The target is a bacterial protein containing a lipoyl-binding domain. Its binding site spans strands and loops, mixing methionines, prolines and other nonpolar residues with several glutamates.

Target sequence: MAIVEIPAPMTGSIKELLVAVGDSVTEGQELLFLESMKMEIPVESPSAGTITEILVEPPQPVDEGALLIRLEA

Starting nanobody (VHH) sequence: DVQLVESGGGLVQAGGSLRLSCAASGFTFSTSSMYWGRQAPGKGREWVSGILGIRGRLAYASSVKGRFTISRDNAKNTLYLQMNNLKPEDTALYYCAKISLGPDYRLYWGQGTQVTVSS

This is the structural model for those sequences.
């Protein structure tokens, strides 16, 4: 059992959350959309697991590296 | 490791066409979101196009929609950008890009291929 932290891959703003705390997710599943340079960028889960925290909400600016989501794998 | 190598750039007259390629390795290509970006001289980098998510949705910047087509060949692990009706304002260094899904969650860019459109 491991905690996985998912940071913003680039500076942008949170456009839409696609999951909620408690959701089960799979590897590659889109968790949220980040708007960056006028394009919606999906932020994808690196593994299967359960969402334990969502640290952001739309509309919220984020810097590259900002923690977005924790999941338990 | 993730490796992205662009090719196909060059000098072309306005109205012309080029096809860019990005040879990819070090990750599962067929299910990964992949992107083209560009940086014009003296300007910041901007996204051009993407193939997004498992379903492969296509996205384009408004300035290139209808002129550029993103595609990929999963058998060759190669991403393409077909650029038609090129304009001088398309002059830029073109990069392909991918977001790693771990362990480091990083945006990876290739070294880029130069496209120069003469009027």
């Amino acid at each position: 059992m491991a905690i996985v932290e998912i940071p913003a891959p680039m500076t942008g703003s949170i456009k839409e959350l696609l999951v909620a705390v408690g959701d089960s997710v799979t590897e590659g599943q889109e968790l949220l959309f980040l708007e960056s340079m006028k394009m919606e960028i999906p932020v994808e889960s690196p593994s299967a697991g359960t969402i334990t925290e969502i640290l952001v909400e739309p509309p919220q600016p984020v810097d590259e590296g900002a923690l977005l989501i924790r999941l338990e794998a | 490791d993730v490796q992205l190598v662009e090719s196909g750039g060059g000098l072309v007259q306005a109205g012309g066409s080029l096809r860019l390629s990005c040879a990819a390795s070090g990750f599962t290509f067929s299910t990964s979101s992949m992107y083209w970006g560009r940086q014009a001289p003296g300007k910041g980098r901007e996204w051009v196009s993407g193939i997004l998510g498992i379903r492969g949705r296509l996205a384009y910047a408004s300035s290139v929609k209808g002129r550029f087509t993103i595609s990929r060949d999963n058998a060759k692990n190669t991403l393409y950008l077909q650029m038609n009706n090129l304009k001088p304002e398309d002059t830029a260094l073109y990069y392909c890009a991918k977001i790693s899904l771990g362990p480091d969650y990083r945006l990876y860019w290739g070294q880029g291929t130069q496209v120069t459109v003469s009027s």

Residues are numbered sequentially along each chain, rather than by an antibody convention. All structures and binding effects are computed, not measured. Each step makes one swap in the binder and compares it with the baseline, the best design so far, which changes only where stated.

## Step 1: Position 54

The swap is isoleucine 54 to arginine, in the binding loop CDR2, where isoleucine grazes the target's Gly28. For predicted binding, it is essentially inconsequential. Arginine rests more fully against Gly28, but this contact appears to add little.

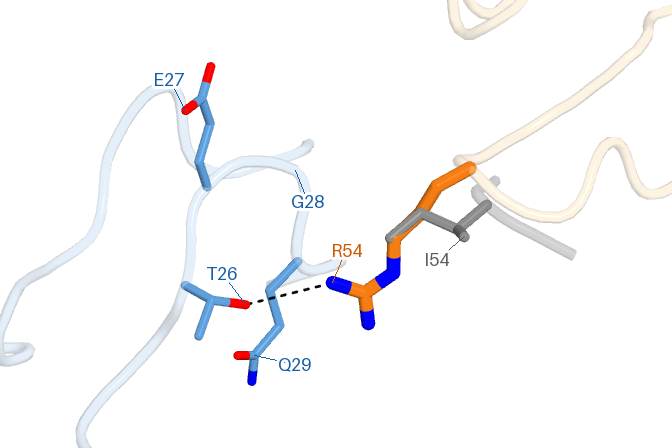
Isoleucine 54 (gray) to arginine (orange), with target residues Thr26 through Gln29 in blue. Here and below, any dashes link polar atoms that lie close in one sampled model; a bond that most other predictions lack is treated as absent in the text.

## Step 2: Position 33

In CDR1, serine 33 to tyrosine replaces a residue that hydrogen-bonds to the target's Glu44. Following this swap, predicted binding is greatly reduced. No reliable bound arrangement emerges, perhaps because the ring cannot fit where serine sits.

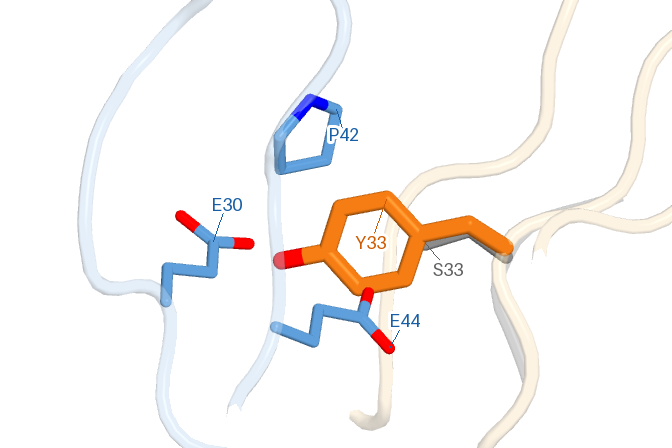
Serine 33 to tyrosine, overlaid on the baseline's pose, with target Glu30, Pro42 and Glu44.

## Step 3: Position 54

Isoleucine 54 to histidine revisits the glancing contact with the target's Gly28. This variant is expected to bind about as well as the baseline. Histidine lies against Gly28, while binder Arg57 loses its salt bridge to target Glu30. Position 54 seems tolerant of quite different side chains.

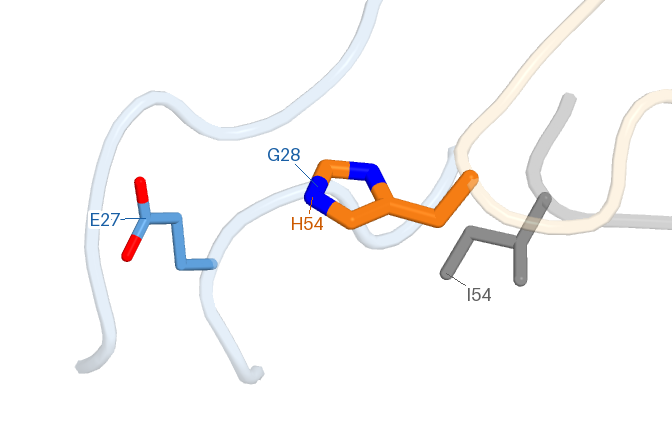
Isoleucine 54 to histidine, beside target Glu27 and Gly28.

## Step 4: Position 53

Glycine 53 to threonine adds a side chain where CDR2 skims the target's Glu30 and Glu44. For modelled binding, the swap matters little. Threonine likewise only brushes both glutamates, which may explain the result, although binder Tyr35 gains contact with target Pro42.

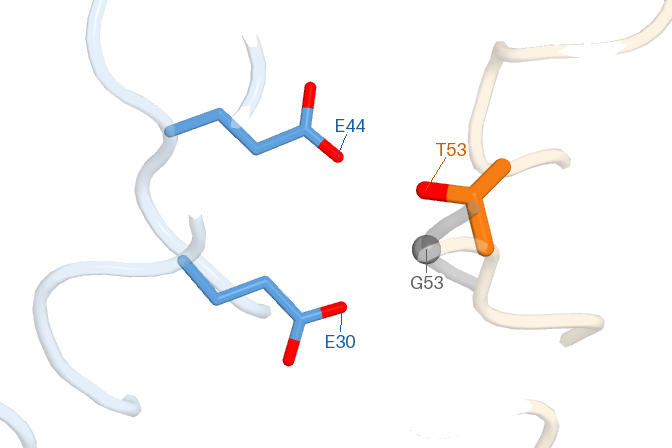
Glycine 53 to threonine, near target Glu30 and Glu44.

## Step 5: Position 33

Serine 33 to alanine removes the hydroxyl from a hydrogen-bond partner of the target's Glu44. Afterward, predicted binding is largely unaltered. Alanine makes no lasting contact, and the salt bridge from binder Arg57 to target Glu30 disappears. Taken with the tyrosine variant, this suggests that small size matters more here than hydrogen bonding.

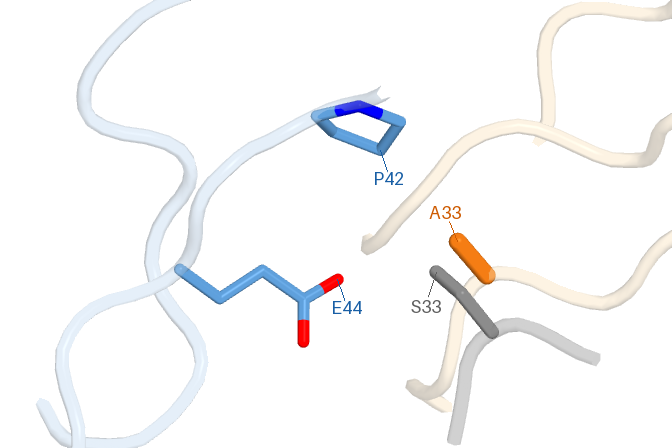
Serine 33 to alanine, near target Pro42 and Glu44.

## Step 6: Position 101

In CDR3, leucine 101 to phenylalanine changes a residue lying against the target's Glu44 and Pro46. For predicted binding, the swap is beneficial, and it joins the baseline. The ring covers target Val43 and Glu44, and its broad face probably fits this strand better. Elsewhere, binder Trp47 gains a hydrogen bond to the target backbone at Ser36, while binder Tyr105 loses one at Glu44.

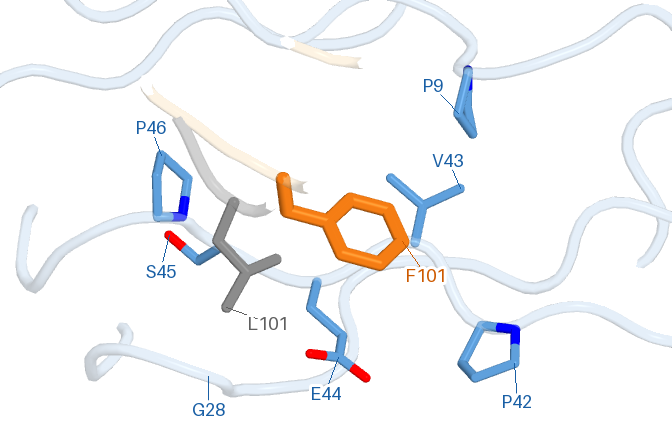
Leucine 101 to phenylalanine, with target Pro9 and Pro42 through Pro46.

## Step 7: Position 101

Phenylalanine 101 to isoleucine exchanges the ring on the target's Val43 and Glu44 for a branched chain. Following the swap, modelled binding is reduced. Isoleucine keeps only the Glu44 contact, and binder Ala59 leaves target Met39. New polar links from binder Glu46, Trp47 and Tyr105 to target Lys38, Met37 and Glu44, respectively, apparently cannot offset the lost packing.

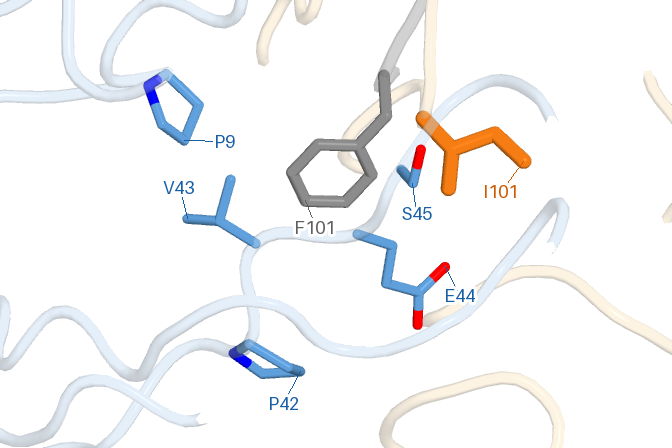
Phenylalanine 101 to isoleucine, with target Pro9 and Pro42 through Ser45.

## Step 8: Position 35

Tyrosine 35 to phenylalanine removes the hydroxyl from a CDR1 ring resting on the target's Met39 and Ile41. The variant is predicted to bind worse. Both contacts persist, but binder Trp47 loses its hydrogen bond to target Ser36, and binder Trp109 leaves target Met37. The hydroxyl may therefore help indirectly, by positioning its neighbours.

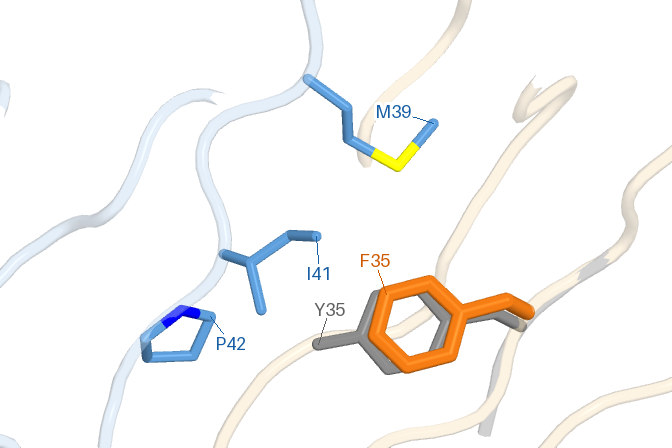
Tyrosine 35 to phenylalanine, with target Met39, Ile41 and Pro42.

## Step 9: Position 99

Isoleucine 99 to proline alters a CDR3 residue nestled against the target's Pro9 and Met10. For computed binding, this is very harmful. The complex cannot be modelled with confidence. Proline restricts the backbone and lacks an amide hydrogen, so it may distort the loop.

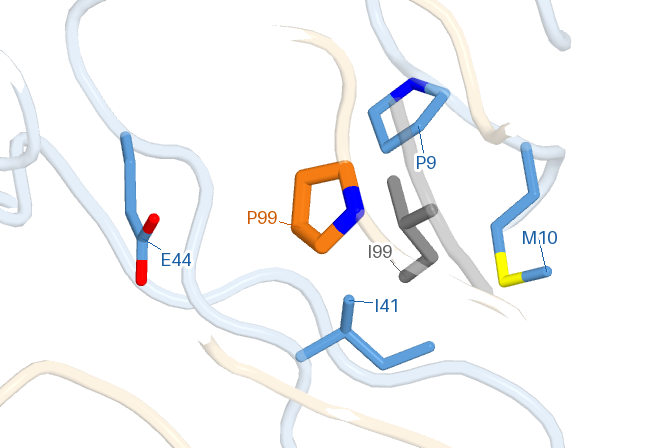
Isoleucine 99 to proline, with target Pro9, Met10, Ile41 and Glu44.

## Step 10: Position 101

Phenylalanine 101 to proline replaces the aromatic contact with the target's Val43 and Glu44. Following this swap, predicted binding falls sharply. No dependable binding geometry is found, plausibly because proline both removes packing surface and constrains CDR3.

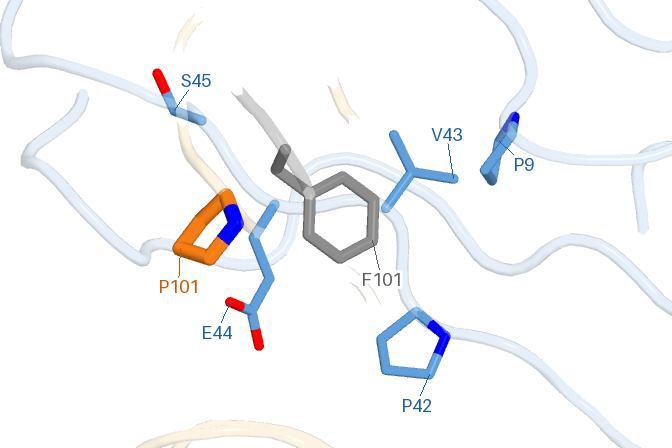
Phenylalanine 101 to proline, with target Pro9 and Pro42 through Ser45.

## Step 11: Position 52

Leucine 52 to threonine puts a smaller, polar residue where CDR2 meets the target's Pro42. The variant is predicted to bind far better and becomes the baseline. Threonine sits against target Glu44 instead. Binder Glu46 forms a salt bridge with target Lys38, the backbones of binder Trp47 and target Met37 hydrogen-bond, and binder Ile54 reaches target Glu27.

Both polar links also appeared in step 7, so they alone do not ensure a gain. More likely, the compact side chain lets the surfaces settle together.

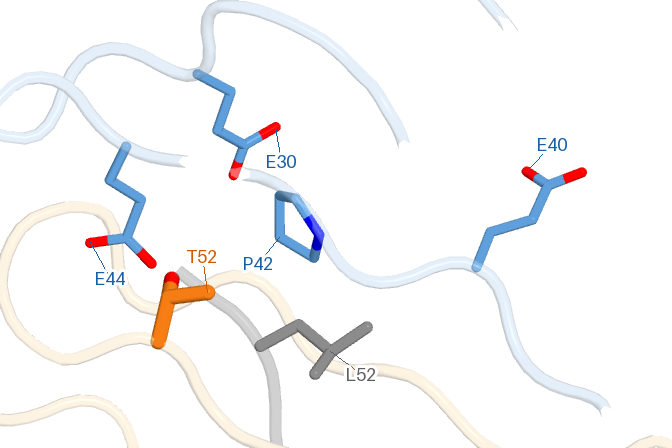
Leucine 52 to threonine, among target Glu30, Glu40, Pro42 and Glu44.

## Step 12: Position 101

Phenylalanine 101 to alanine removes a ring that now touches the target's Pro9, Val43 and Glu44. For predicted binding, the swap is severely harmful. Alanine contacts only target Pro46. The binder also loses the polar links gained in step 11, and its Arg55 leaves target Gln29, suggesting that the ring steadies the wider interface.

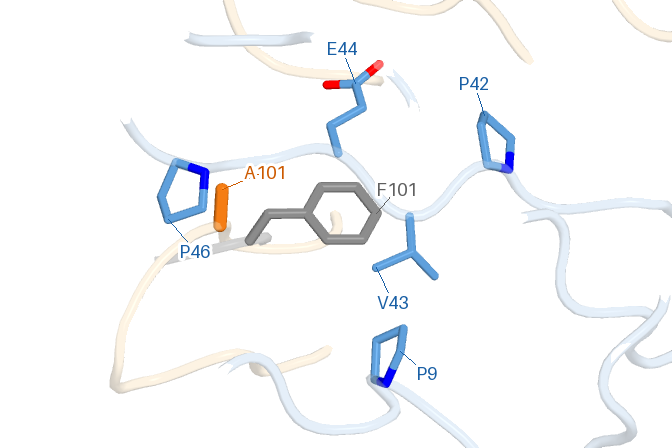
Phenylalanine 101 to alanine, with target Pro9, Val43, Glu44 and Pro46.

## Step 13: Position 107

Leucine 107 to valine shortens a CDR3 residue in faint contact with the target's Pro9 and Met10. Following the swap, modelled binding is enhanced, and valine enters the baseline. Although smaller, it settles against Met10, perhaps because branching nearer the backbone places its methyl groups more suitably.

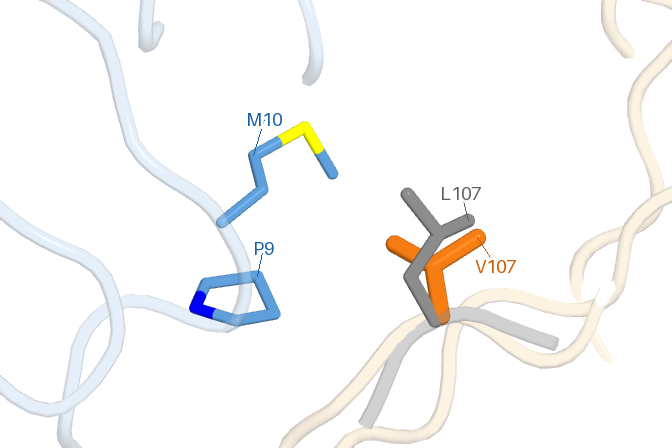
Leucine 107 to valine, beside target Pro9 and Met10.

## Step 14: Position 57

Arginine 57 to histidine changes a CDR2 residue that touches the target's Phe33 and forms a salt bridge with its Glu30. The variant is expected to bind much as before, so arginine stays. Histidine gives up Phe33 but touches and hydrogen-bonds to Glu30, apparently an adequate substitute for the charge pair.

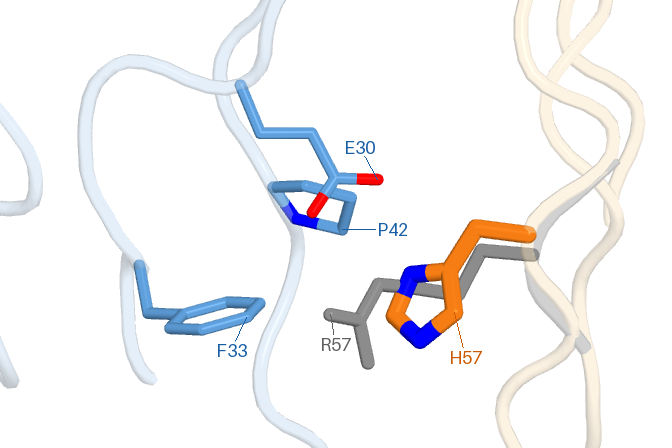
Arginine 57 to histidine, with target Glu30, Phe33 and Pro42.

## Step 15: Position 52

Threonine 52 to lysine introduces a long, positive side chain at a contact with the target's Glu44. For predicted binding, this is harmful. Lysine forms a salt bridge with target Glu30, but binder Arg57 no longer lies against that residue, and binder Ile54 leaves target Gly28. The new charge pair seems to come at the expense of existing packing.

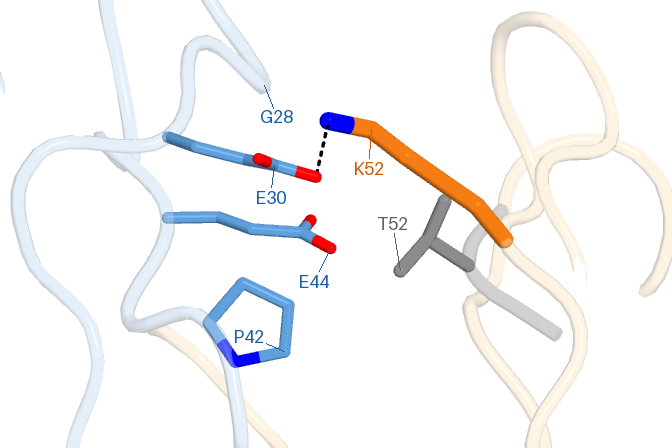
Threonine 52 to lysine, with target Gly28, Glu30, Pro42 and Glu44.

## Step 16: Position 52

Threonine 52 to tyrosine places an aromatic ring at the same contact with the target's Glu44. Afterward, computed binding is greatly reduced. Tyrosine touches target Pro42 and hydrogen-bonds to the backbone of target Glu40. However, binder Trp47 loses its hydrogen bond to target Ser36, and binder Ile54 leaves target Glu27 and Gly28. Bulk here probably disturbs the surrounding fit.

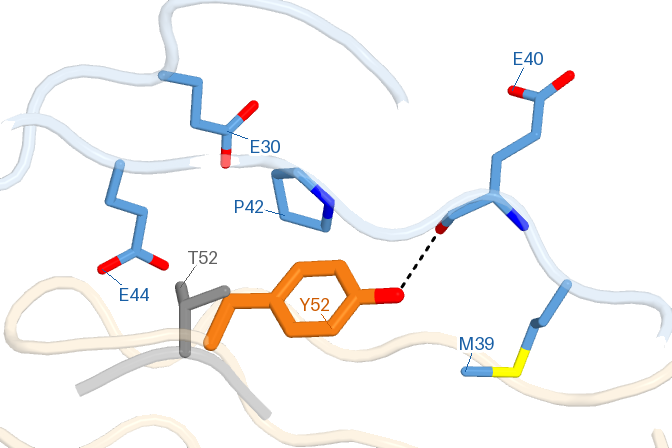
Threonine 52 to tyrosine, with target Glu30, Met39, Glu40, Pro42 and Glu44.

## What the predictions favor

The best design combines leucine 52 to threonine, leucine 101 to phenylalanine and leucine 107 to valine. Its interface is confidently modelled, and it is predicted to bind far better than the start.

Final sequence: DVQLVESGGGLVQAGGSLRLSCAASGFTFSTSSMYWGRQAPGKGREWVSGITGIRGRLAYASSVKGRFTISRDNAKNTLYLQMNNLKPEDTALYYCAKISFGPDYRVYWGQGTQVTVSS

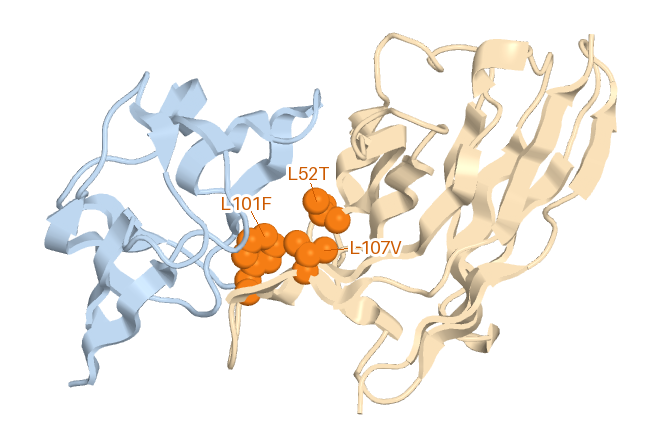
The final complex, with the target pale blue, the binder pale orange and side chains that differ from the start as orange spheres.

The predictions favor closely fitted nonpolar packing from CDR3: aromatic Phe101 on the target's Val43 and Glu44, compact Val107 on its Met10, and Ile99 on its Pro9 and Met10. In CDR1, Tyr35 covers target Met39 and Ile41 and does better with its hydroxyl. Binder Trp47, Tyr105 and Trp109 add packing, and binder Glu46 pairs with target Lys38, though none of these is varied.

Small side chains are favored at binder positions 52 (threonine) and 33 (serine or alanine), while positions 53, 54 and 57 tolerate the swaps tried. The predictions argue against bulk at 33, long or bulky residues at 52, smaller replacements for the ring at 101, and proline at 99 or 101.